Side-chain swaps in an antibody against a UPF0033 protein

The target was a UPF0033 domain-containing protein from Betaproteobacteria: MSEKHSYVLEVDASGLVCPLPILKAKKALSTIESGQVLKVITTDKNAIKDFQAFSAQTKNELVAQEVLGASTVHYLKRR

The starting binder was an antibody Fv, numbered here sequentially along each chain: VH: EVQLVQSGAEVKKPGSSVKVSCKASGGTFRDHSFSWVRQAPGQGLEWMGVIYTFIGRTNYAQKFQGRVTITADESTSTAYMELSSLRSEDTAVYYCAREDYSDTRISLVYWGQGTLVTVSS VL: NFMLTQPHSVSESPGKTVTISCTRSSGSIGSGPVQWYQQRPGSAPTTVIYENSKRMSGVPDRFSGSIDSSSNSASLTISGLKTEDEADYYCQSYDEIREIWVFGGGTKLTVL

Computed backbone of the complex, before any changes:
Amino acid sequence: MSEKHSYVLEVDASGLVCPLPILKAKKALSTIESGQVLKVITTDKNAIKDFQAFSAQTKNELVAQEVLGASTVHYLKRR
Amino acid sequence: EVQLVQSGAEVKKPGSSVKVSCKASGGTFRDHSFSWVRQAPGQGLEWMGVIYTFIGRTNYAQKFQGRVTITADESTSTAYMELSSLRSEDTAVYYCAREDYSDTRISLVYWGQGTLVTVSS
Amino acid sequence: NFMLTQPHSVSESPGKTVTISCTRSSGSIGSGPVQWYQQRPGSAPTTVIYENSKRMSGVPDRFSGSIDSSSNSASLTISGLKTEDEADYYCQSYDEIREIWVFGGGTKLTVL
């Protein structure tokens, strides 16, 4: 019943390795409006730290990261 | 049109360092990763490492770990490779190369003109 | 790590067809994209094929690339061979586990 975070777009980047999850997320962010949230699903071992670095460099807010088994879900709010 | 222009040839003494630059044009600098590849006289191509400019993370070939540093400067659209503790076997042409991306694939497609580094006593 | 093995040299006459092989030692040839580079003496490498079979802009259609999963290899085929095709040719692929680019040893093509 509970989605902890609302979002307007979901991108499945599972199975992709660095740098593709970040580049896919960057492309998707350009298609949504400022203040809207993108959900990104990843399995890449570097994704947690890479999305933190991406958020810091681009000022797209990393609202949450949720580890779900072999996957991590990232919520990015467009600046 | 993509263009990678590298700094000029250098002559170095053993034990010193060299820093080679690669100025990129033809696209958004932060959308791409930059690799460095070297070629000793009469030899094949050898990958040294990469910088993912959009996150600042590097990855180096094990052979060069501890001696190579790859950096990038977005304000000048320039990538750099610094190799320390130079030896005569580091004499080579050093190339920068830029990654290109599709939805699920990565290709190393665009090359600089190369920079000859000669290490001699 | 995997290796990419190429023949050291190949030769063929003008107008004929040559195929340069690139065999991957472990893991699937299809798991990473294959590029082919041409390098003329004294020059930087230039890309002729990327993503297994796509030609770079300005590369003649007599150059073609393919992969073959049964032999775990990639191939560069040059038909209608011309003297200007004389060069070194390198294959390359990506090791996704180690995040590194792997080059083949290179093949010297002589056009006689």
């Amino acid at each position: 019943m509970s989605e902890k975070h609302s979002y307007v777009l979901e991108v499945d980047a599972s199975g992709l390795v660095c740098p593709l999850p970040i580049l896919k997320a960057k492309k998707a962010l350009s298609t949504i409006e400022s203040g809207q949230v993108l959900k990104v699903i990843t399995t890449d071992k570097n994704a947690i730290k890479d999305f933190q670095a991406f958020s810091a460099q681009t000022k797209n807010e990393l609202v949450a990261q949720e580890v779900l088994g072999a996957s991590t879900v990232h919520y990015l709010k467009r600046r | 049109e993509v263009q990678l222009v590298q700094s000029g040839a250098e002559v170095k003494k053993p034990g010193s360092s060299v820093k080679v630059s690669c100025k990129a044009s033809g696209g958004t600098f932060r959308d791409h990763s930059f690799s460095w590849v070297r070629q000793a006289p009469g030899q094949g191509l050898e990958w040294m490492g990469v910088i993912y400019t959009f996150i600042g993370r590097t990855n180096y070939a094990q052979k060069f770990q501890g001696r190579v540093t790859i950096t990038a400067d977005e304000s000048t659209s320039t990538a750099y490779m610094e190799l320390s503790s130079l030896r005569s076997e580091d004499t080579a042409v050093y190339y920068c190369a830029r990654e290109d991306y599709s939805d699920t694939r990565i290709s190393l497609v665009y090359w600089g003109q190369g920079t000859l580094v000669t290490v001699s006593s | 790590n995997f290796m990419l093995t190429q023949p050291h040299s190949v030769s063929e006459s003008p107008g004929k067809t040559v195929t340069i092989s690139c065999t991957r030692s472990s893991g699937s040839i299809g798991s990473g994209p294959v590029q082919w580079y041409q390098q003329r003496p004294g020059s930087a490498p230039t890309t002729v094929i990327y993503e297994n079979s796509k030609r770079m802009s300005g590369v003649p259609d007599r150059f073609s690339g393919s992969i073959d999963s049964s032999s775990n290899s990639a191939s560069l085929t040059i038909s209608g061979l011309k003297t200007e095709d004389e060069a070194d040719y390198y294959c390359q692929s990506y090791d996704e586990i180690r995040e590194i680019w792997v080059f083949g040893g290179g093949t010297k093509l002589t056009v006689l």

The site on the target comprised a loop from Leu16 to Pro19 and a helical surface bearing Leu20, Ile22, Leu23, Ala53 and Phe54. Around this hydrophobic patch lay polar groups, including Lys26, Asn46, Asp50 and Gln57. All structures and outcomes here were predicted computationally, and none was checked by experiment.

The first mutant was heavy-chain p.Ser33Gly + p.Arg57Lys. The serine had grazed target Pro19, while the arginine had lain against target Asn46 and paired with Asp50, close to Lys49. The modeled complex suggested tighter binding than at the start, and this became the reference, the design on which further swaps were made. The glycine made no steady contact. The lysine kept the salt bridge, reached target Cys18 and avoided Lys49, which may have eased repulsion, though neither swap was tested alone.

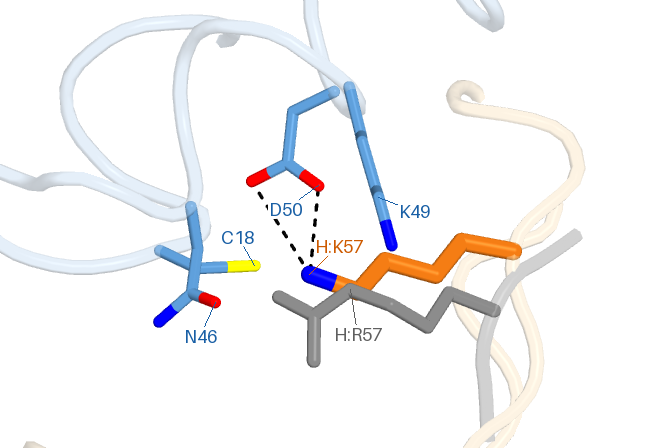
Heavy-chain p.Arg57Lys, with the old side chain gray, the new one orange and target Cys18, Asn46, Lys49 and Asp50 blue. Throughout, dashed lines are the polar contacts of just the one model drawn; the text goes by what most predictions agree on, which may be fewer bonds.

Next came heavy-chain p.Phe54Ile + light-chain p.Glu99Gln. The ring had covered target Pro19, Ile22 and Leu23, and the glutamate had hydrogen-bonded to target Asn46 near the acidic Asp44 and Asp50. This mutant was predicted to bind about as well as the reference, which stayed. The isoleucine met target Ile22, Lys26 and Phe54, while the glutamine shed both the repulsion and the hydrogen bond, so gains and losses perhaps cancelled.

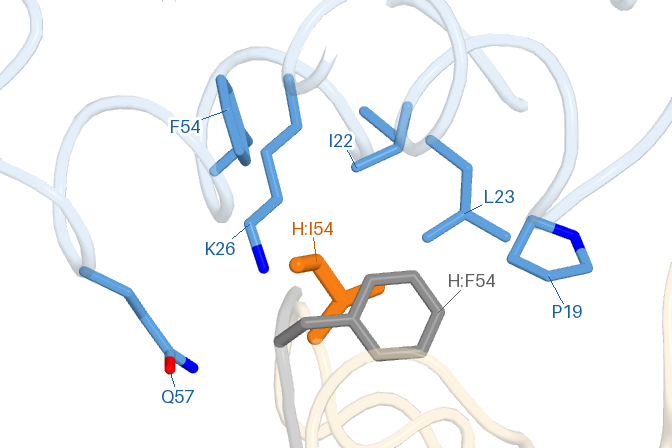
Heavy-chain p.Phe54Ile with target Pro19, Ile22, Leu23, Lys26 and Phe54.

Heavy-chain p.Asp31Pro + p.Gly56Arg + p.Glu99Arg came with light-chain p.Glu99Asp. The old heavy-chain residues had, respectively, paired with target Lys26, made a backbone hydrogen bond to Gln57 and brushed Pro19. The light-chain glutamate had bonded to target Asn46. Predicted engagement faded sharply, and the mutant was dropped. It could not be placed reliably on the target, although losing a salt bridge and constraining two loops were plausible costs.

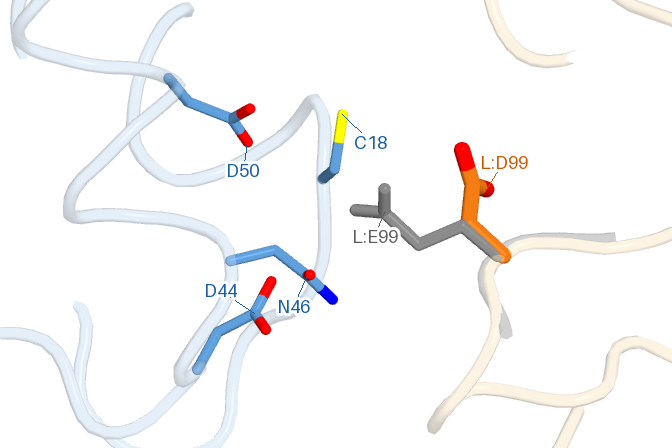
Light-chain p.Glu99Asp, overlaid on the reference pose, with target Cys18, Asp44, Asn46 and Asp50.

Heavy-chain p.Asp31Asn + p.Tyr52Lys + p.Phe54Lys was combined with light-chain p.Glu96Ala. The aspartate had paired with target Lys26, the two rings had together covered Cys18, Pro19, Ile22 and Leu23, and the glutamate had touched Val17. The binder was expected to hold on far more loosely than the reference. No trustworthy pose emerged, but two lysines would presumably be costly to bury against such a nonpolar surface.

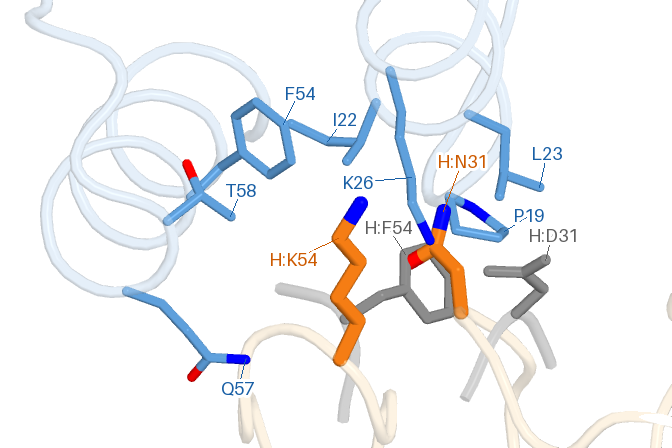
Heavy-chain p.Phe54Lys + p.Asp31Asn, overlaid on the reference pose, with target Pro19, Ile22, Leu23 and Lys26.

Another mutant joined heavy-chain p.Arg30Tyr + p.Thr53Val + p.Tyr101Leu to light-chain p.Glu99Asp. The arginine had sat near target Lys26, the threonine had made a backbone hydrogen bond to Gln57, the tyrosine had spanned Pro19, Leu20 and Leu23, and the glutamate had bonded to Asn46. Modeling suggested much looser binding than the reference. The new tyrosine bonded to target Gln57 and the aspartate paired with Lys45, but the valine lost its backbone bond and the leucine missed Leu20. Thinner hydrophobic cover may have outweighed the polar gains.

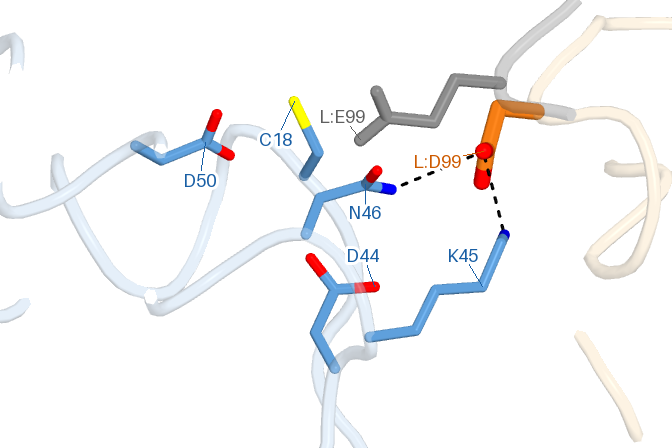
Light-chain p.Glu99Asp with target Asp44, Lys45, Asn46 and Asp50.

Light-chain p.Gly32Ala + p.Glu99Gln replaced a glycine with no lasting target contact and the glutamate beside target Asn46. Computed binding was worse than the reference's. The alanine stayed clear of the target, and the glutamine kept the hydrogen bond without the repulsion, so the contacts did not explain the loss.

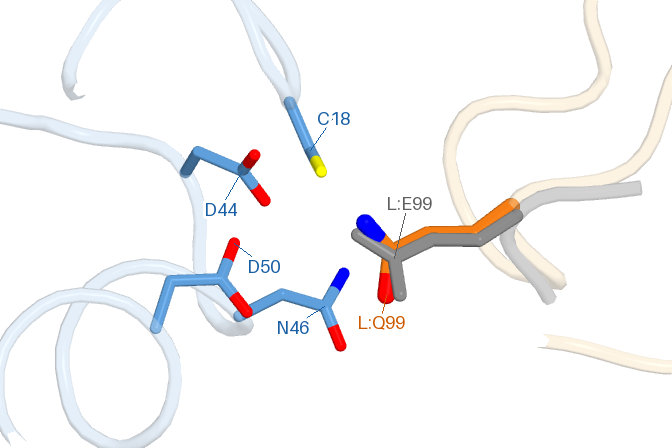
Light-chain p.Glu99Gln with target Cys18, Asp44, Asn46 and Asp50.

Light-chain p.Asn52Asp + p.Glu99Gln changed the same glutamate and an asparagine outside the interface. Engagement likely weakened relative to the reference, according to the prediction. The aspartate found no partner, while the glutamine bonded to target Asn46 and touched Cys18. Several heavy-chain contacts shifted, with Ile55 leaving target Pro19 for target Phe54, but no clear cause emerged.

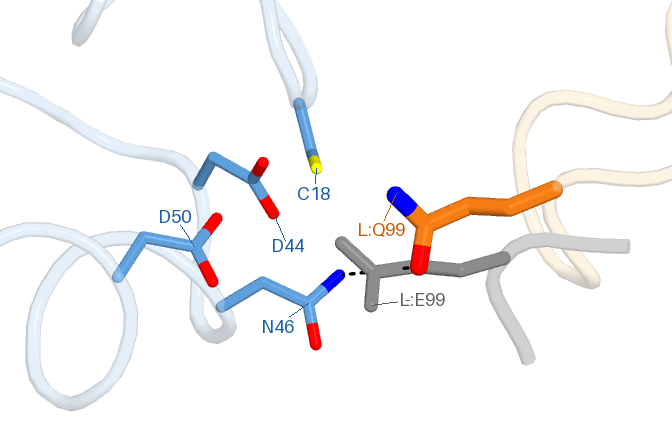
Light-chain p.Glu99Gln beside target Cys18, Asp44, Asn46 and Asp50.

In heavy-chain p.Arg30Tyr + p.Phe54Tyr + p.Thr104Val + p.Arg105Gln, the outgoing residues had respectively neighbored target Lys26, covered Pro19, Ile22 and Leu23, rested on Leu16, and skimmed Leu20. The modeled hold was far looser than the reference's. Yet the replacements kept much the same partners, with heavy-chain Tyr30 now against target Lys26. An added hydroxyl near the hydrophobic patch may have hurt, but the contacts offered little explanation.

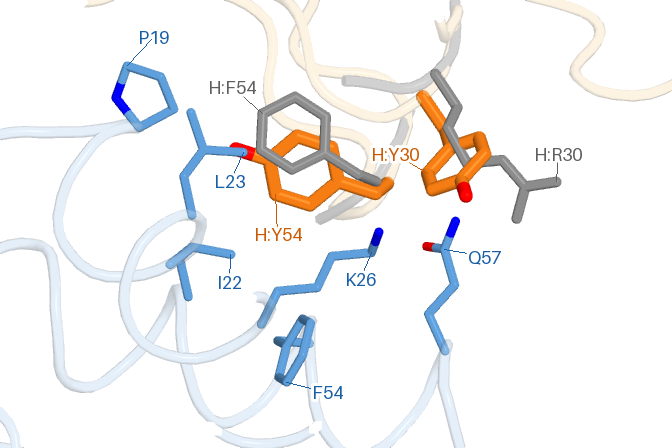
Heavy-chain p.Phe54Tyr + p.Arg30Tyr with target Pro19, Ile22, Leu23, Lys26 and Gln57.

Heavy-chain p.Phe54Ile + p.Asp100Gln was then paired with light-chain p.Tyr94Leu + p.Glu99Gln. Besides the ring on the hydrophobic patch and the glutamate at target Asn46, this replaced a noncontacting aspartate and a tyrosine that had grazed target Val17 and Cys18. The modeled complex pointed to tighter binding, and the mutant became the reference. The isoleucine settled against target Ile22 and Phe54, heavy-chain Asp31 gained packing with target Leu23 and Lys26, and heavy-chain Ile55 reached target Ala53. The swaps at heavy-chain 54 and light-chain 99 had earlier been neutral together, so heavy-chain Gln100, light-chain Leu94 or both probably helped, indirectly, as neither made steady contact.

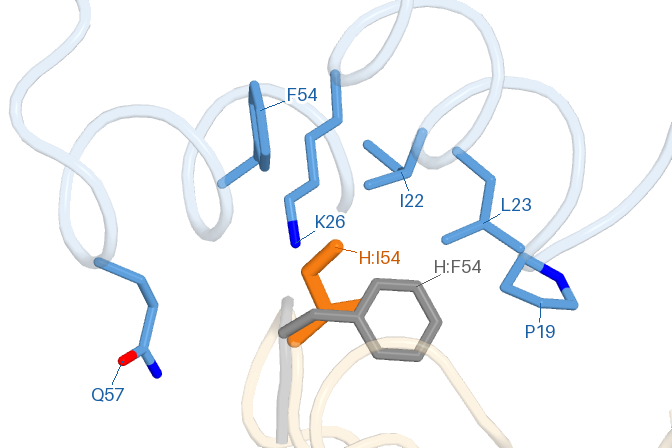
Heavy-chain p.Phe54Ile among target Pro19, Ile22, Leu23, Lys26 and Phe54.

Heavy-chain p.Tyr52Thr + p.Asp103Ile replaced a ring lying on target Cys18 and Pro19 and an aspartate at the fringe of target Leu16, Leu20 and Lys24. It was predicted to bind far worse than the new reference. The threonine retained only Pro19, and the isoleucine remained marginal. Uncovering Cys18 may have mattered, as may losing an aspartate that could have shaped its own loop.

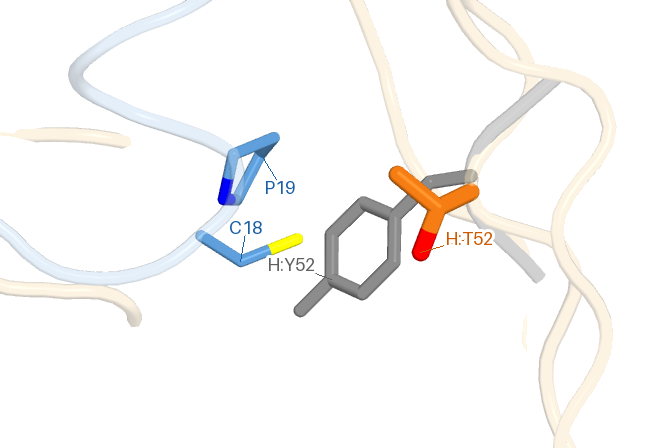
Heavy-chain p.Tyr52Thr with target Cys18 and Pro19.

Heavy-chain p.Ile54Ser + p.Ile106Met changed one isoleucine touching target Ile22 and Phe54 and another touching Pro19 and Leu20. Predicted engagement fell below the reference's. The methionine kept both partners, whereas the serine made only glancing contacts, which made lost packing at heavy-chain position 54 the likelier cause.

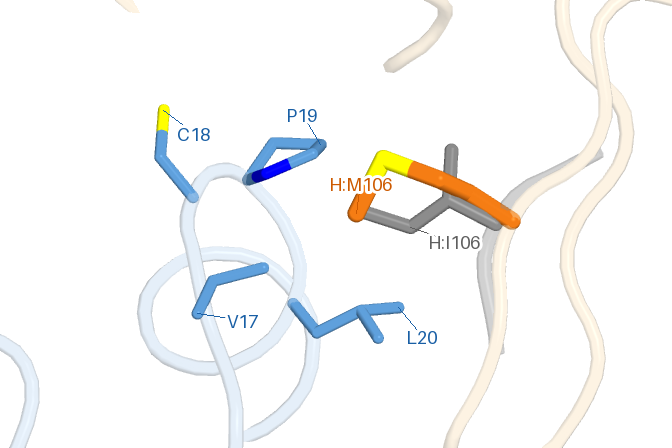
Heavy-chain p.Ile106Met with target Val17, Cys18, Pro19 and Leu20.

Heavy-chain p.Tyr52Ile + light-chain p.Gln99Glu exchanged the ring on target Cys18 and Pro19 and a glutamine that had only brushed Val17 and Cys18. The binder was expected to hold on about as tightly as the reference, which was retained. The isoleucine kept both contacts, suggesting that aliphatic bulk could stand in for the ring. The glutamate regained its bond to target Asn46, along with its acidic neighbors.

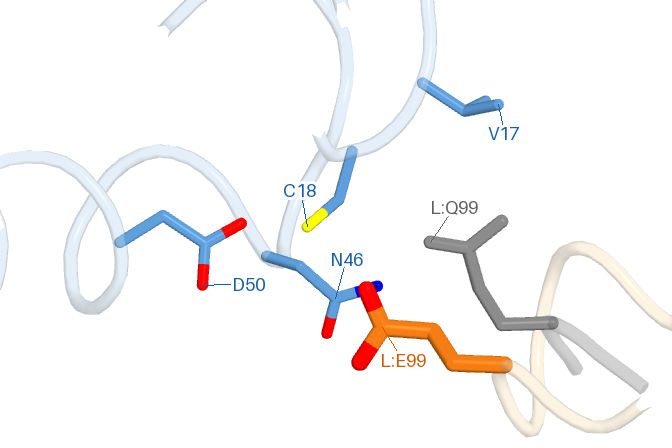
Light-chain p.Gln99Glu with target Val17, Cys18, Asn46 and Asp50.

Heavy-chain p.Thr53Pro + light-chain p.Pro33Ala altered two residues without steady target contacts in the reference. The model indicated tighter binding, and both swaps were carried into a new reference. Neither new residue engaged the target, but heavy-chain Ile106 gained target Val17. The proline may have stiffened the loop between heavy-chain Tyr52 and Ile54, though the light-chain swap could equally have contributed.

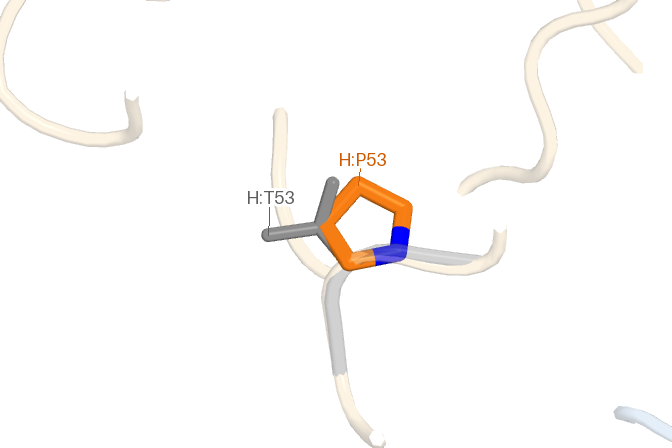
Heavy-chain p.Thr53Pro, with no target residue near enough to draw.

Heavy-chain p.Tyr52Ile + p.Lys57Arg + p.Gln100Glu came with light-chain p.Gln99Lys. The tyrosine had covered target Cys18 and Pro19, and the lysine had paired with Asp50. The heavy-chain glutamine had lacked a partner, and the light-chain one had grazed target Cys18 and Asn46. Against the reference, predicted binding was worse. The arginine kept the salt bridge and the new lysine added one to target Asp44, but the isoleucine missed Cys18, and heavy-chain Ile106 lost target Val17 and Pro19. The extra charge pair apparently did not repay the lost packing.

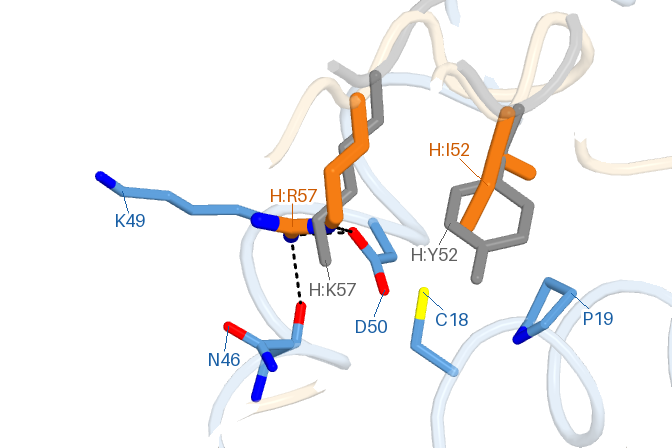
Heavy-chain p.Lys57Arg + p.Tyr52Ile with target Cys18, Pro19, Asn46, Lys49 and Asp50.

Heavy-chain p.Glu99Ile + p.Tyr101Met + p.Asp103Tyr was combined with light-chain p.Glu96Tyr. On the heavy chain, the glutamate had brushed target Pro19, the tyrosine had spanned target Pro19, Leu20 and Leu23, and the aspartate had skirted target Leu16, Leu20 and Lys24. The light-chain glutamate had rested on target Val17. Predicted engagement fell far below that of the reference, which stayed. The mutant found no dependable position on the target, so its new contacts could not be read. Losing the ring over the hydrophobic patch or reshaping the third heavy-chain binding loop may have been responsible, but no single swap could be blamed.

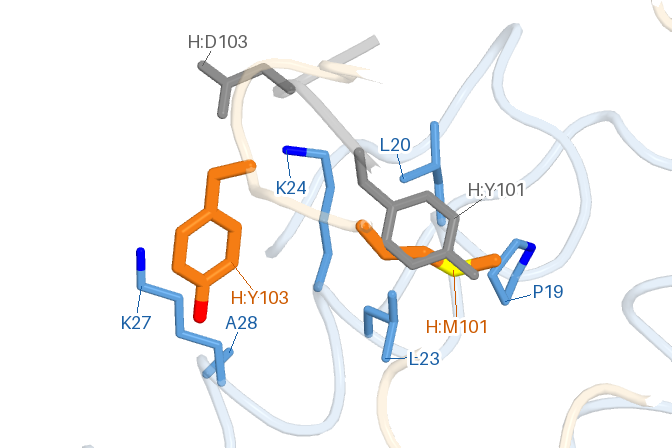
Heavy-chain p.Tyr101Met + p.Asp103Tyr, overlaid on the reference pose, with target Pro19, Leu20, Leu23 and Lys24.

The best design overall carried heavy-chain p.Ser33Gly + p.Thr53Pro + p.Phe54Ile + p.Arg57Lys + p.Asp100Gln and light-chain p.Pro33Ala + p.Tyr94Leu + p.Glu99Gln. Its interface was modeled confidently, and it was predicted to bind far better than the start.

Its sequence was: VH: EVQLVQSGAEVKKPGSSVKVSCKASGGTFRDHGFSWVRQAPGQGLEWMGVIYPIIGKTNYAQKFQGRVTITADESTSTAYMELSSLRSEDTAVYYCAREQYSDTRISLVYWGQGTLVTVSS VL: NFMLTQPHSVSESPGKTVTISCTRSSGSIGSGAVQWYQQRPGSAPTTVIYENSKRMSGVPDRFSGSIDSSSNSASLTISGLKTEDEADYYCQSLDEIRQIWVFGGGTKLTVL

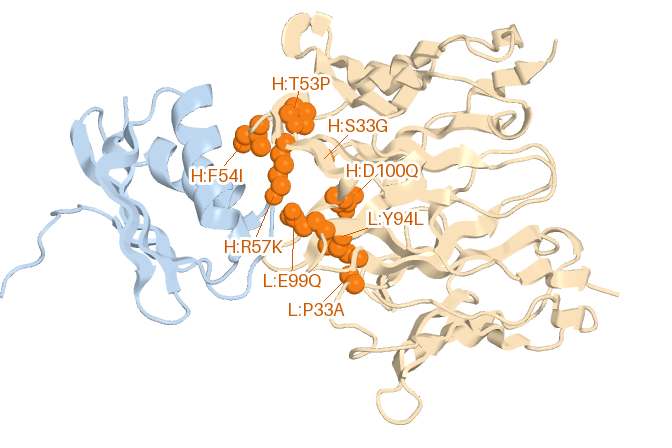
The final complex, with the target pale blue, the binder pale orange and side chains differing from the start as orange spheres.

For this target, the predictions favored broad hydrophobic cover from the heavy chain: Tyr52, or possibly isoleucine there, over target Cys18 and Pro19, Ile54 and Ile55 against target Ile22 and Phe54, and Tyr101 and Ile106 around target Pro19 and Leu20. Heavy-chain Thr104 and light-chain Glu96 extended the contact to target Leu16 and Val17. At the rim, the favored designs had an acid at heavy-chain 31 for target Lys26 and a lysine at heavy-chain 57 for target Asp50, while light-chain 99 showed no clear preference between glutamate and glutamine.

The predictions disfavored mutants that put small polar or charged residues at heavy-chain 52 or 54, or replaced heavy-chain Asp31 or Tyr101, although these swaps always came with others. They also suggested that residues outside the contact surface were worth varying, and that hydrophobic packing should not be traded for an extra salt bridge.